The target is a bacterial DUF6036 domain-containing protein.

Target sequence: MKDIINLARELNRTKARYVIVGGIAVIQQGFTRATEDIDLLVDSDKVNLQKVIDSVSKLPDHAASELTPHDFEEYEVIRVADEIVVDLMISASGIDYSQAESGIVALKIQGVSIPFANAELLLQMKQGVREKDVLDRRFLEALIKNIKK

Starting minibinder sequence: DRRRDVTIPGYRRRSLLILVGGRAFLFVFFLPDRDRDRDRDRDRRLRLLYRLDEDGYRVRAYRYGDQAVVIVIYRGRVFSYILR

None of these binders was made or tested, so every structure and binding effect is a computed prediction.

## Variant 1: Ile18Gln

Ile18, on the binder's first strand, rests against target Arg79. Mutating it to glutamine gives a large predicted loss, and the variant has no reliable bound structure. A polar amide probably covers the hydrocarbon part of the arginine less well than isoleucine does.

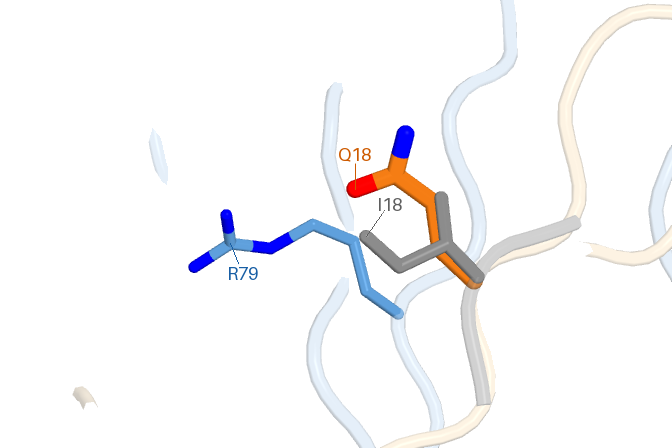
Ile18Gln beside target Arg79, with the old side chain in gray, the new one in orange and the target in blue. Each close-up shows one of several predicted models, with close polar atoms joined by dashes; the text counts only contacts that most of the models share.

## Variant 2: Leu16Lys

Leu16Lys changes a residue on the same strand that touches target Val77. The variant is expected to be a much weaker binder. It cannot be placed with confidence, plausibly because a charged side chain spoils a hydrophobic contact.

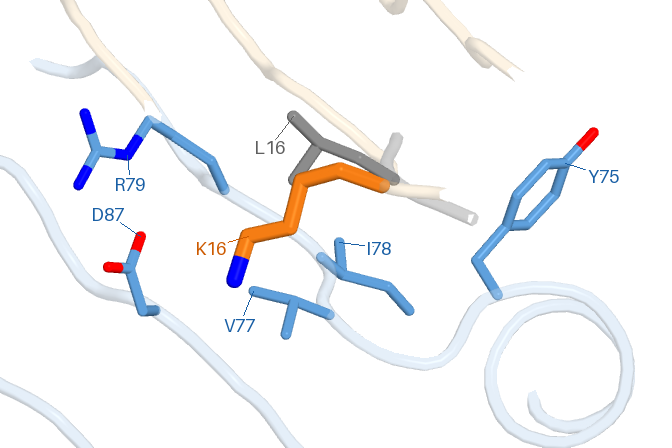
Leu16Lys laid onto the baseline's pose, near target Val77, Arg79 and Asp87.

## Variant 3: Arg14His and Val78Trp

Binder Arg14 forms a salt bridge with target Glu76, while Val78, on the sixth strand, meets target Ile144. With Arg14His and Val78Trp together, the predicted effect is negative. No clear binding arrangement emerges. The lost charge or the bulky indole could be responsible, but this pair cannot separate them.

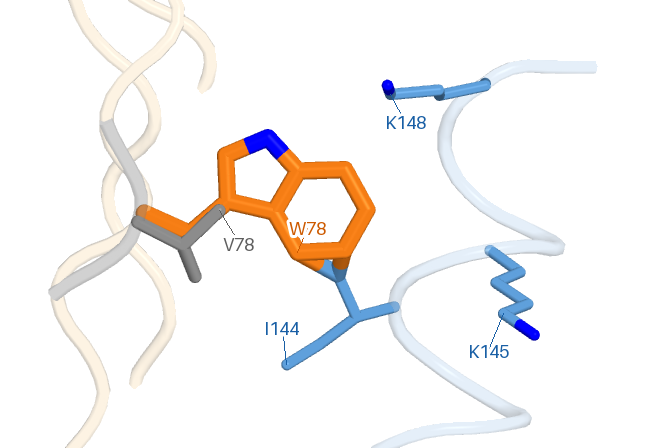
Val78Trp with target Ile144, Lys145 and Lys148.

## Variant 4: Ser15Val

Binder Ser15 lies against target Tyr75 and hydrogen-bonds with target Glu76, using both its backbone and its hydroxyl. Ser15Val brings a large predicted loss and leaves the complex uncertain. Valine cannot hydrogen-bond through its side chain, and its branching may crowd the site.

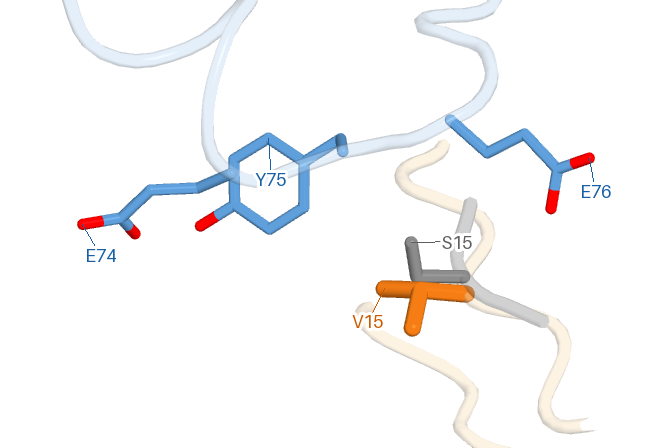
Ser15Val next to target Glu74, Tyr75 and Glu76.

## Variant 5: Arg14Lys

Arg14Lys puts a different positive group at the salt bridge to target Glu76. Predicted binding is about unchanged. Lysine only grazes the glutamate, while binder Arg58 gains contact with target Ile147. The bridge may matter little, or the new contact may offset its loss.

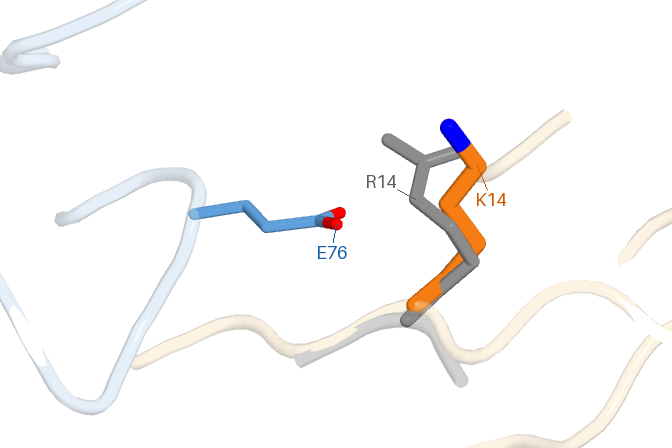
Arg14Lys and target Glu76.

## Variant 6: Ser15His

Ser15His replaces the serine beside target Tyr75 and Glu76 with a polar ring. This variant is expected to be a weaker binder, and its position on the target is unresolved. Since valine also fared poorly, the site probably needs both serine's small size and its hydroxyl.

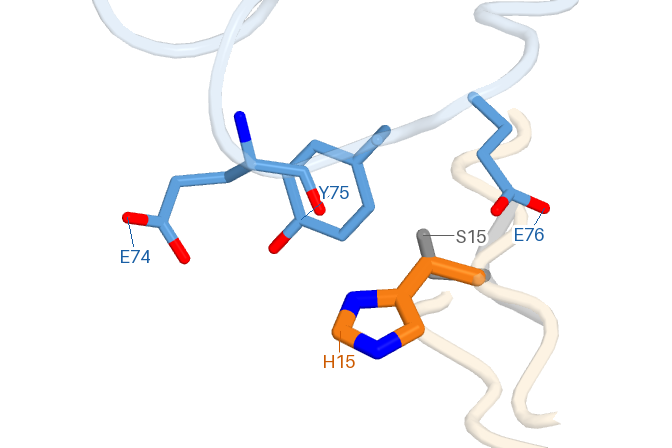
Ser15His alongside target Glu74, Tyr75 and Glu76.

## Variant 7: Ile18Asp

Ile18Asp places an acid where isoleucine touches target Arg79. The predicted effect is strongly negative, with no dependable structure to show a salt bridge. As with glutamine, the likely cost is lost nonpolar contact, and aspartate is also a poor strand former.

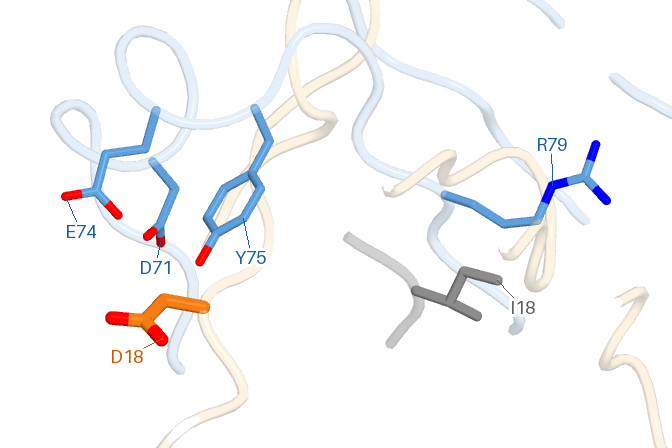
Ile18Asp superimposed on the baseline's pose, with target Asp71, Glu74, Tyr75 and Arg79.

## Variant 8: Arg77Tyr

Arg77, on the binder's sixth strand, hydrogen-bonds to the backbone of target Asp82 and Glu83 and leans on the latter. Arg77Tyr results in a predicted loss. Its contacts cannot be assigned reliably, but a neutral ring seems a poorer match for this acidic loop.

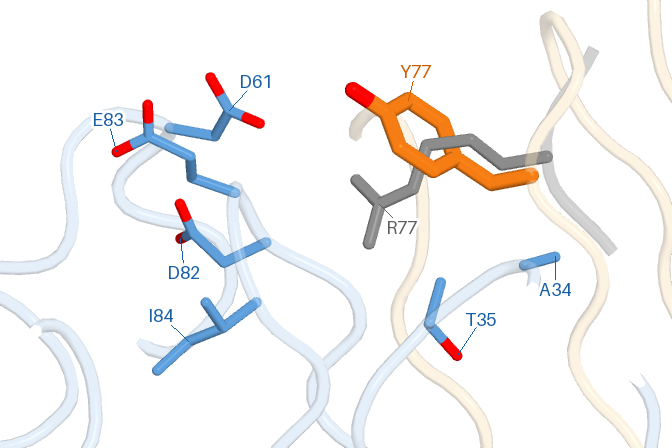
Arg77Tyr near target Asp61, Asp82 and Glu83.

## Variant 9: Ile82Thr

Further along that strand, Ile82 contacts target Asp136 and Leu140. Ile82Thr makes no appreciable difference to predicted binding.

Threonine merely brushes Leu140, and binder Ser80 loses its contact there. New contacts may compensate: binder Leu46 and Arg58 reach target Phe139 and Ile147, respectively, and binder Arg4 hydrogen-bonds to the backbone of target Glu73.

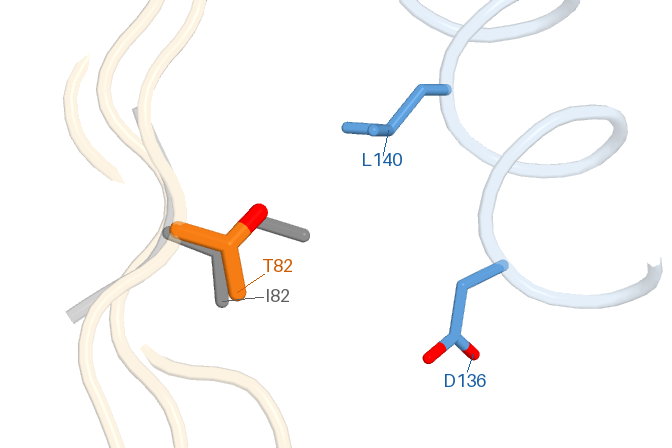
Ile82Thr with target Asp136 and Leu140.

## Variant 10: Arg77Asn

Arg77Asn shortens the side chain that bonds to the backbone of target Asp82 and Glu83. The predicted effect is negative, and no convincing complex forms. Asparagine and tyrosine can both donate hydrogen bonds, so arginine's charge and flexible reach are probably what suit this loop.

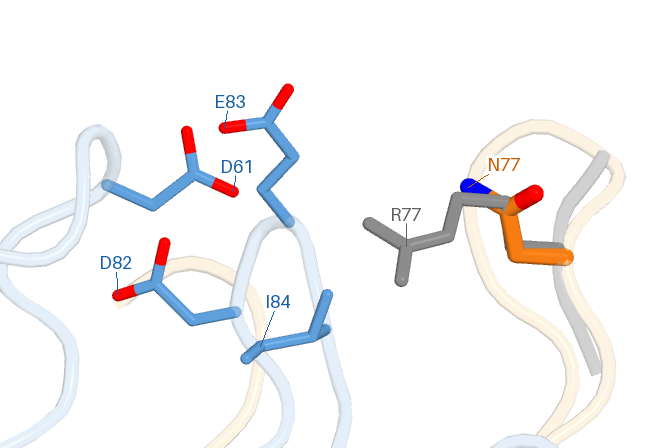
Arg77Asn beside target Asp61, Asp82, Glu83 and Ile84.

## Variant 11: Arg14His and Val69Phe

Arg14His, at the bridge to target Glu76, is paired with Val69Phe, at a fifth-strand position touching target Phe139. The variant is expected to bind about as well as the baseline.

His14 scarcely reaches Glu76 and binder Ser15 loses a hydrogen bond to it, but binder Arg12 takes over the salt bridge. Phe69 spreads across target Phe139, Leu140 and Leu143. These gains and losses may cancel.

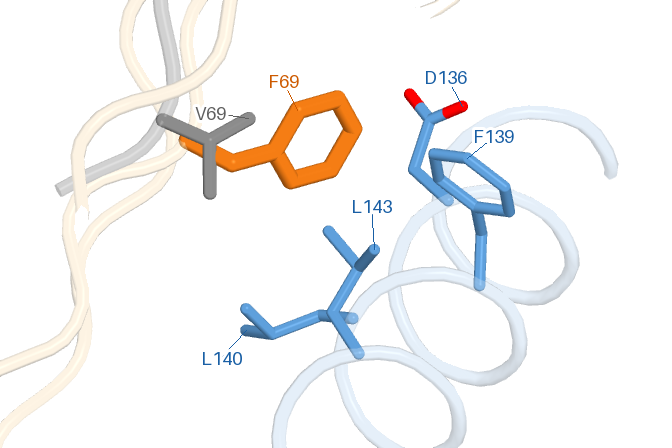
Val69Phe among target Phe139, Leu140 and Leu143.

## Variant 12: Tyr64Met

Tyr64, on the binder's fourth strand, also sits against target Phe139. The predicted effect of Tyr64Met is neutral. Methionine keeps the contact, and binder Arg44 and Leu46 join it there, suggesting that an aromatic ring is not essential. The starting design remains the baseline.

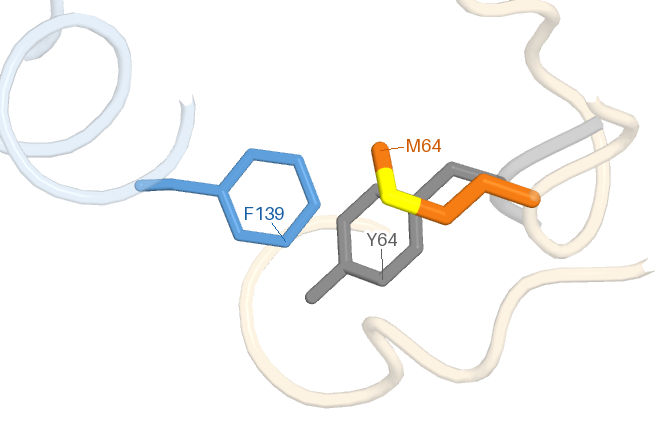
Tyr64Met and target Phe139.

## Variant 13: Val78Ala

Val78Ala trims the side chain facing target Ile144. The result is a predicted gain, and this variant becomes the baseline.

Alanine still touches Ile144. The backbone of binder Gly76 now hydrogen-bonds to target Lys148, while binder Arg42 and Arg58 meet target Phe139 and Ile147, respectively. A smaller residue may let the sheet settle against this target helix, which also fits the predicted loss for the pair containing Val78Trp.

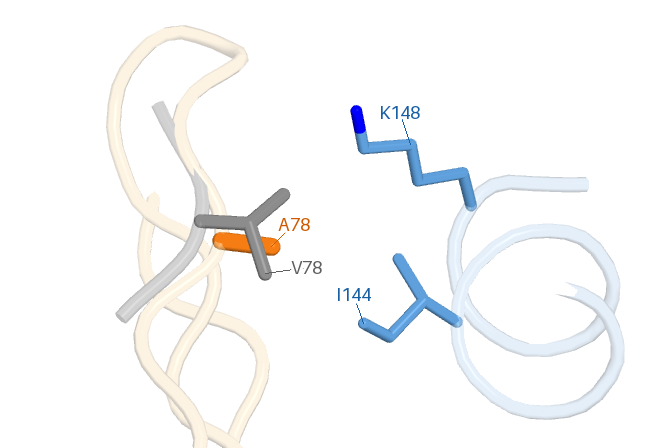
Val78Ala with target Ile144 and Lys148.

## Variant 14: Ile18Phe and Ile82Thr

In this baseline, binder Ile18 touches target Arg79 and binder Ile82 touches target Leu140. With Ile18Phe and Ile82Thr, the variant is expected to be a stronger binder, and both mutations are carried forward.

Phe18 lies against Arg79, while Thr82 only skims target Asp133 and Leu140. Binder Arg77 gains a salt bridge with target Asp61. An aromatic face can pair well with arginine, and Ile82Thr was neutral earlier, but Ile18Phe was never tried alone, so the gain belongs to the pair.

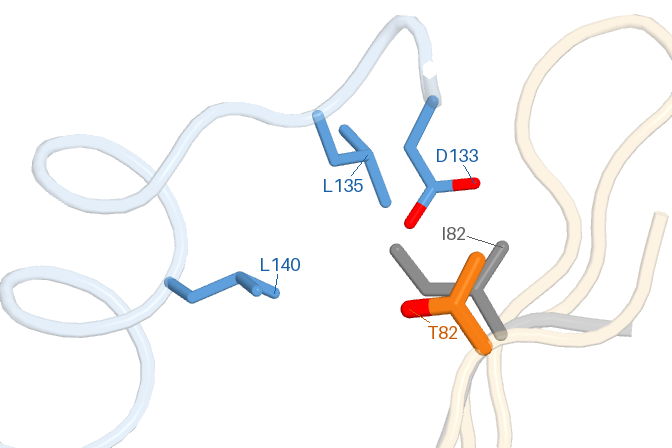
Ile82Thr near target Asp133, Leu135 and Leu140.

## Variant 15: Leu46Phe and Gln67Ile

Leu46, in a binder loop, contacts target Phe139 and Leu143. Gln67, on the fifth strand, lightly touches the target loop from Lys132 to Leu135. Combining Leu46Phe with Gln67Ile produces a large predicted loss and no trustworthy bound structure. Crowding by the ring or removal of a polar group beside a charged loop could explain it.

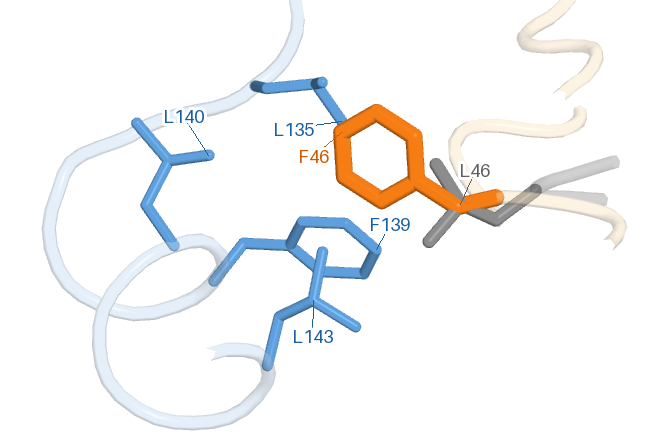
Leu46Phe laid onto the baseline's pose, with target Leu135, Phe139, Leu140 and Leu143.

## Variant 16: Phe18Met

Phe18Met exchanges the ring against target Arg79 for a flexible nonpolar chain. A much weaker binder is expected. Methionine still touches Arg79, so the contacts alone do not explain the drop. Taken with the glutamine and aspartate variants, it suggests a need for both hydrophobicity and the firmer shape of phenylalanine or isoleucine.

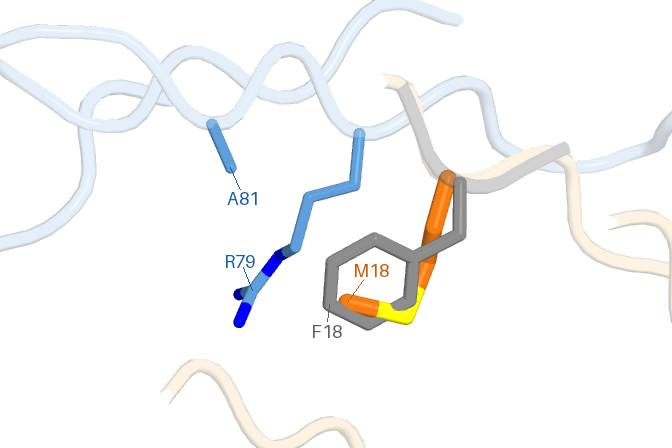
Phe18Met beside target Arg79 and Ala81.

## Variant 17: Leu26Pro

Leu26Pro introduces proline into the binder's second strand, where leucine contacts target Tyr75. The predicted effect is strongly positive, making this the new baseline.

Pro26 keeps the tyrosine contact. The backbones of binder Gly22 and Ala24 gain hydrogen bonds to target Ser65 and Glu66, respectively, while binder Val20 leaves target Ala81. Proline often disrupts strands, but here its restricted backbone may steer the preceding turn toward the target.

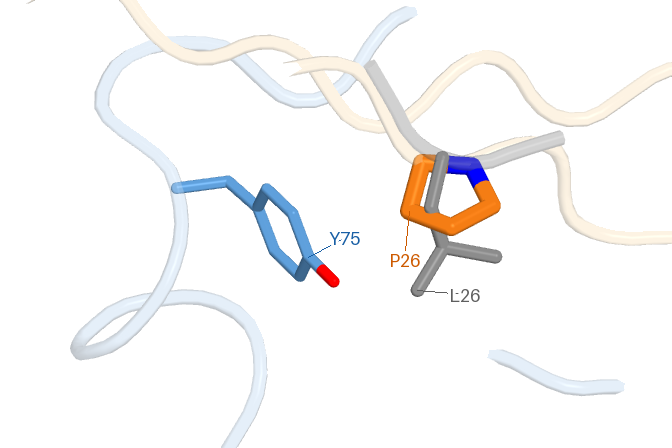
Leu26Pro and target Tyr75.

## Variant 18: Leu17Met

Binder Leu17 nestles among target Asp71, Tyr75 and Ile78, and its backbone pairs with target Val77 and Arg79. Leu17Met leaves predicted binding much the same and is not kept.

Methionine preserves all these contacts, which probably explains the tolerance. Elsewhere, binder Phe18 reaches target Ala81, and binder Arg4 loses a salt bridge with target Glu74.

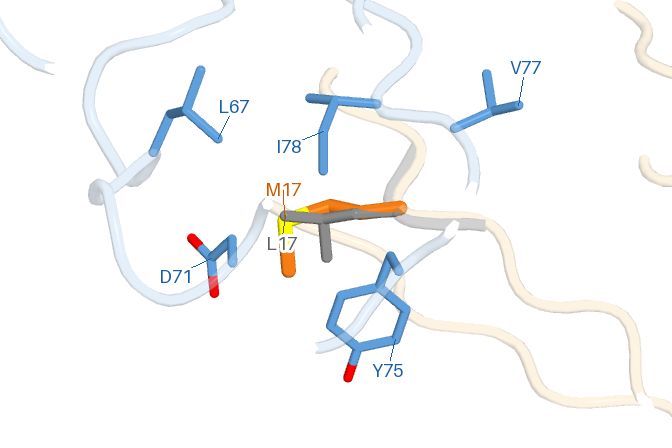
Leu17Met among target Asp71, Tyr75, Val77 and Ile78.

## Variant 19: Arg4Asp and Ser80Asp

Arg4Asp reverses the charge of the loop residue paired with target Glu74. Ser80Asp alters a sixth-strand residue whose backbone hydrogen-bonds to target Arg79. Together they give neither a clear predicted gain nor a loss, and the baseline stands.

Asp4 has no lasting target contact, whereas Asp80 keeps the backbone bond and adds a salt bridge with target Arg137. Binder Gly22 loses its bond to target Ser65. The new bridge may roughly balance the losses.

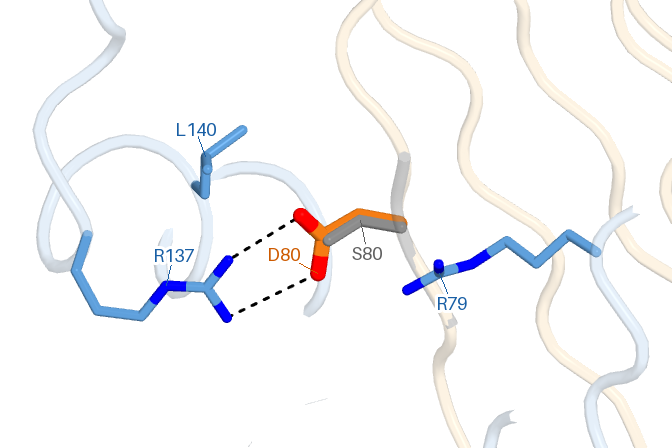
Ser80Asp with target Arg79, Arg137 and Leu140.

## The final design and what the target favors

The best design is variant 17, which carries Ile18Phe, Leu26Pro, Val78Ala and Ile82Thr. It is expected to be a much stronger binder than the start, and its modelled interface is confident.

Final sequence: DRRRDVTIPGYRRRSLLFLVGGRAFPFVFFLPDRDRDRDRDRDRRLRLLYRLDEDGYRVRAYRYGDQAVVIVIYRGRAFSYTLR

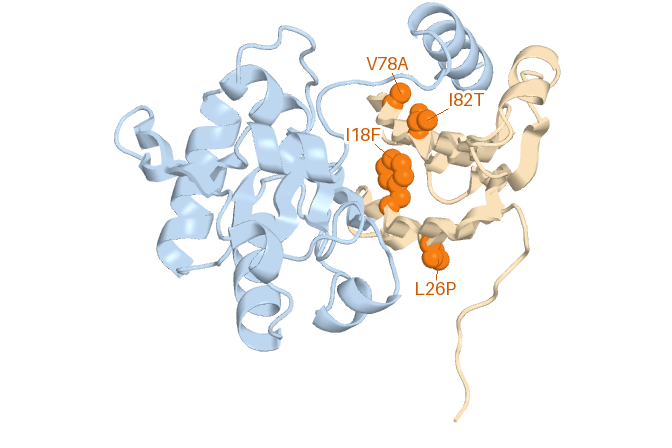
The final complex, with the target in pale blue, the binder in pale orange and side chains that differ from the start as orange spheres.

The predictions favor a first strand that pairs its backbone with the target from Glu76 to Ala81, through binder positions 15, 17 and 19. Along it, they prefer a small hydroxyl-bearing serine at 15, a nonpolar residue at 16, leucine or methionine at 17, and phenylalanine or isoleucine at 18 against target Arg79. Nearby, proline is favored at binder position 26, against target Tyr75.

The binder's later strands cover the target's hydrophobic stretch from Leu135 to Ile147 with residues such as Tyr62, Ile71 and Ile73. Here the predictions favor a small alanine at binder position 78, beside an arginine at 77 that reaches the target's acidic loops. Binder positions 14, 64 and 82 appear more tolerant.

The changes that the predictions advise against are larger side chains at binder position 15, lysine at 16, polar or highly flexible residues at 18, and neutral replacements at 77. The same goes for Arg14His with Val78Trp and for Leu46Phe with Gln67Ile, although those results apply only to the pairs.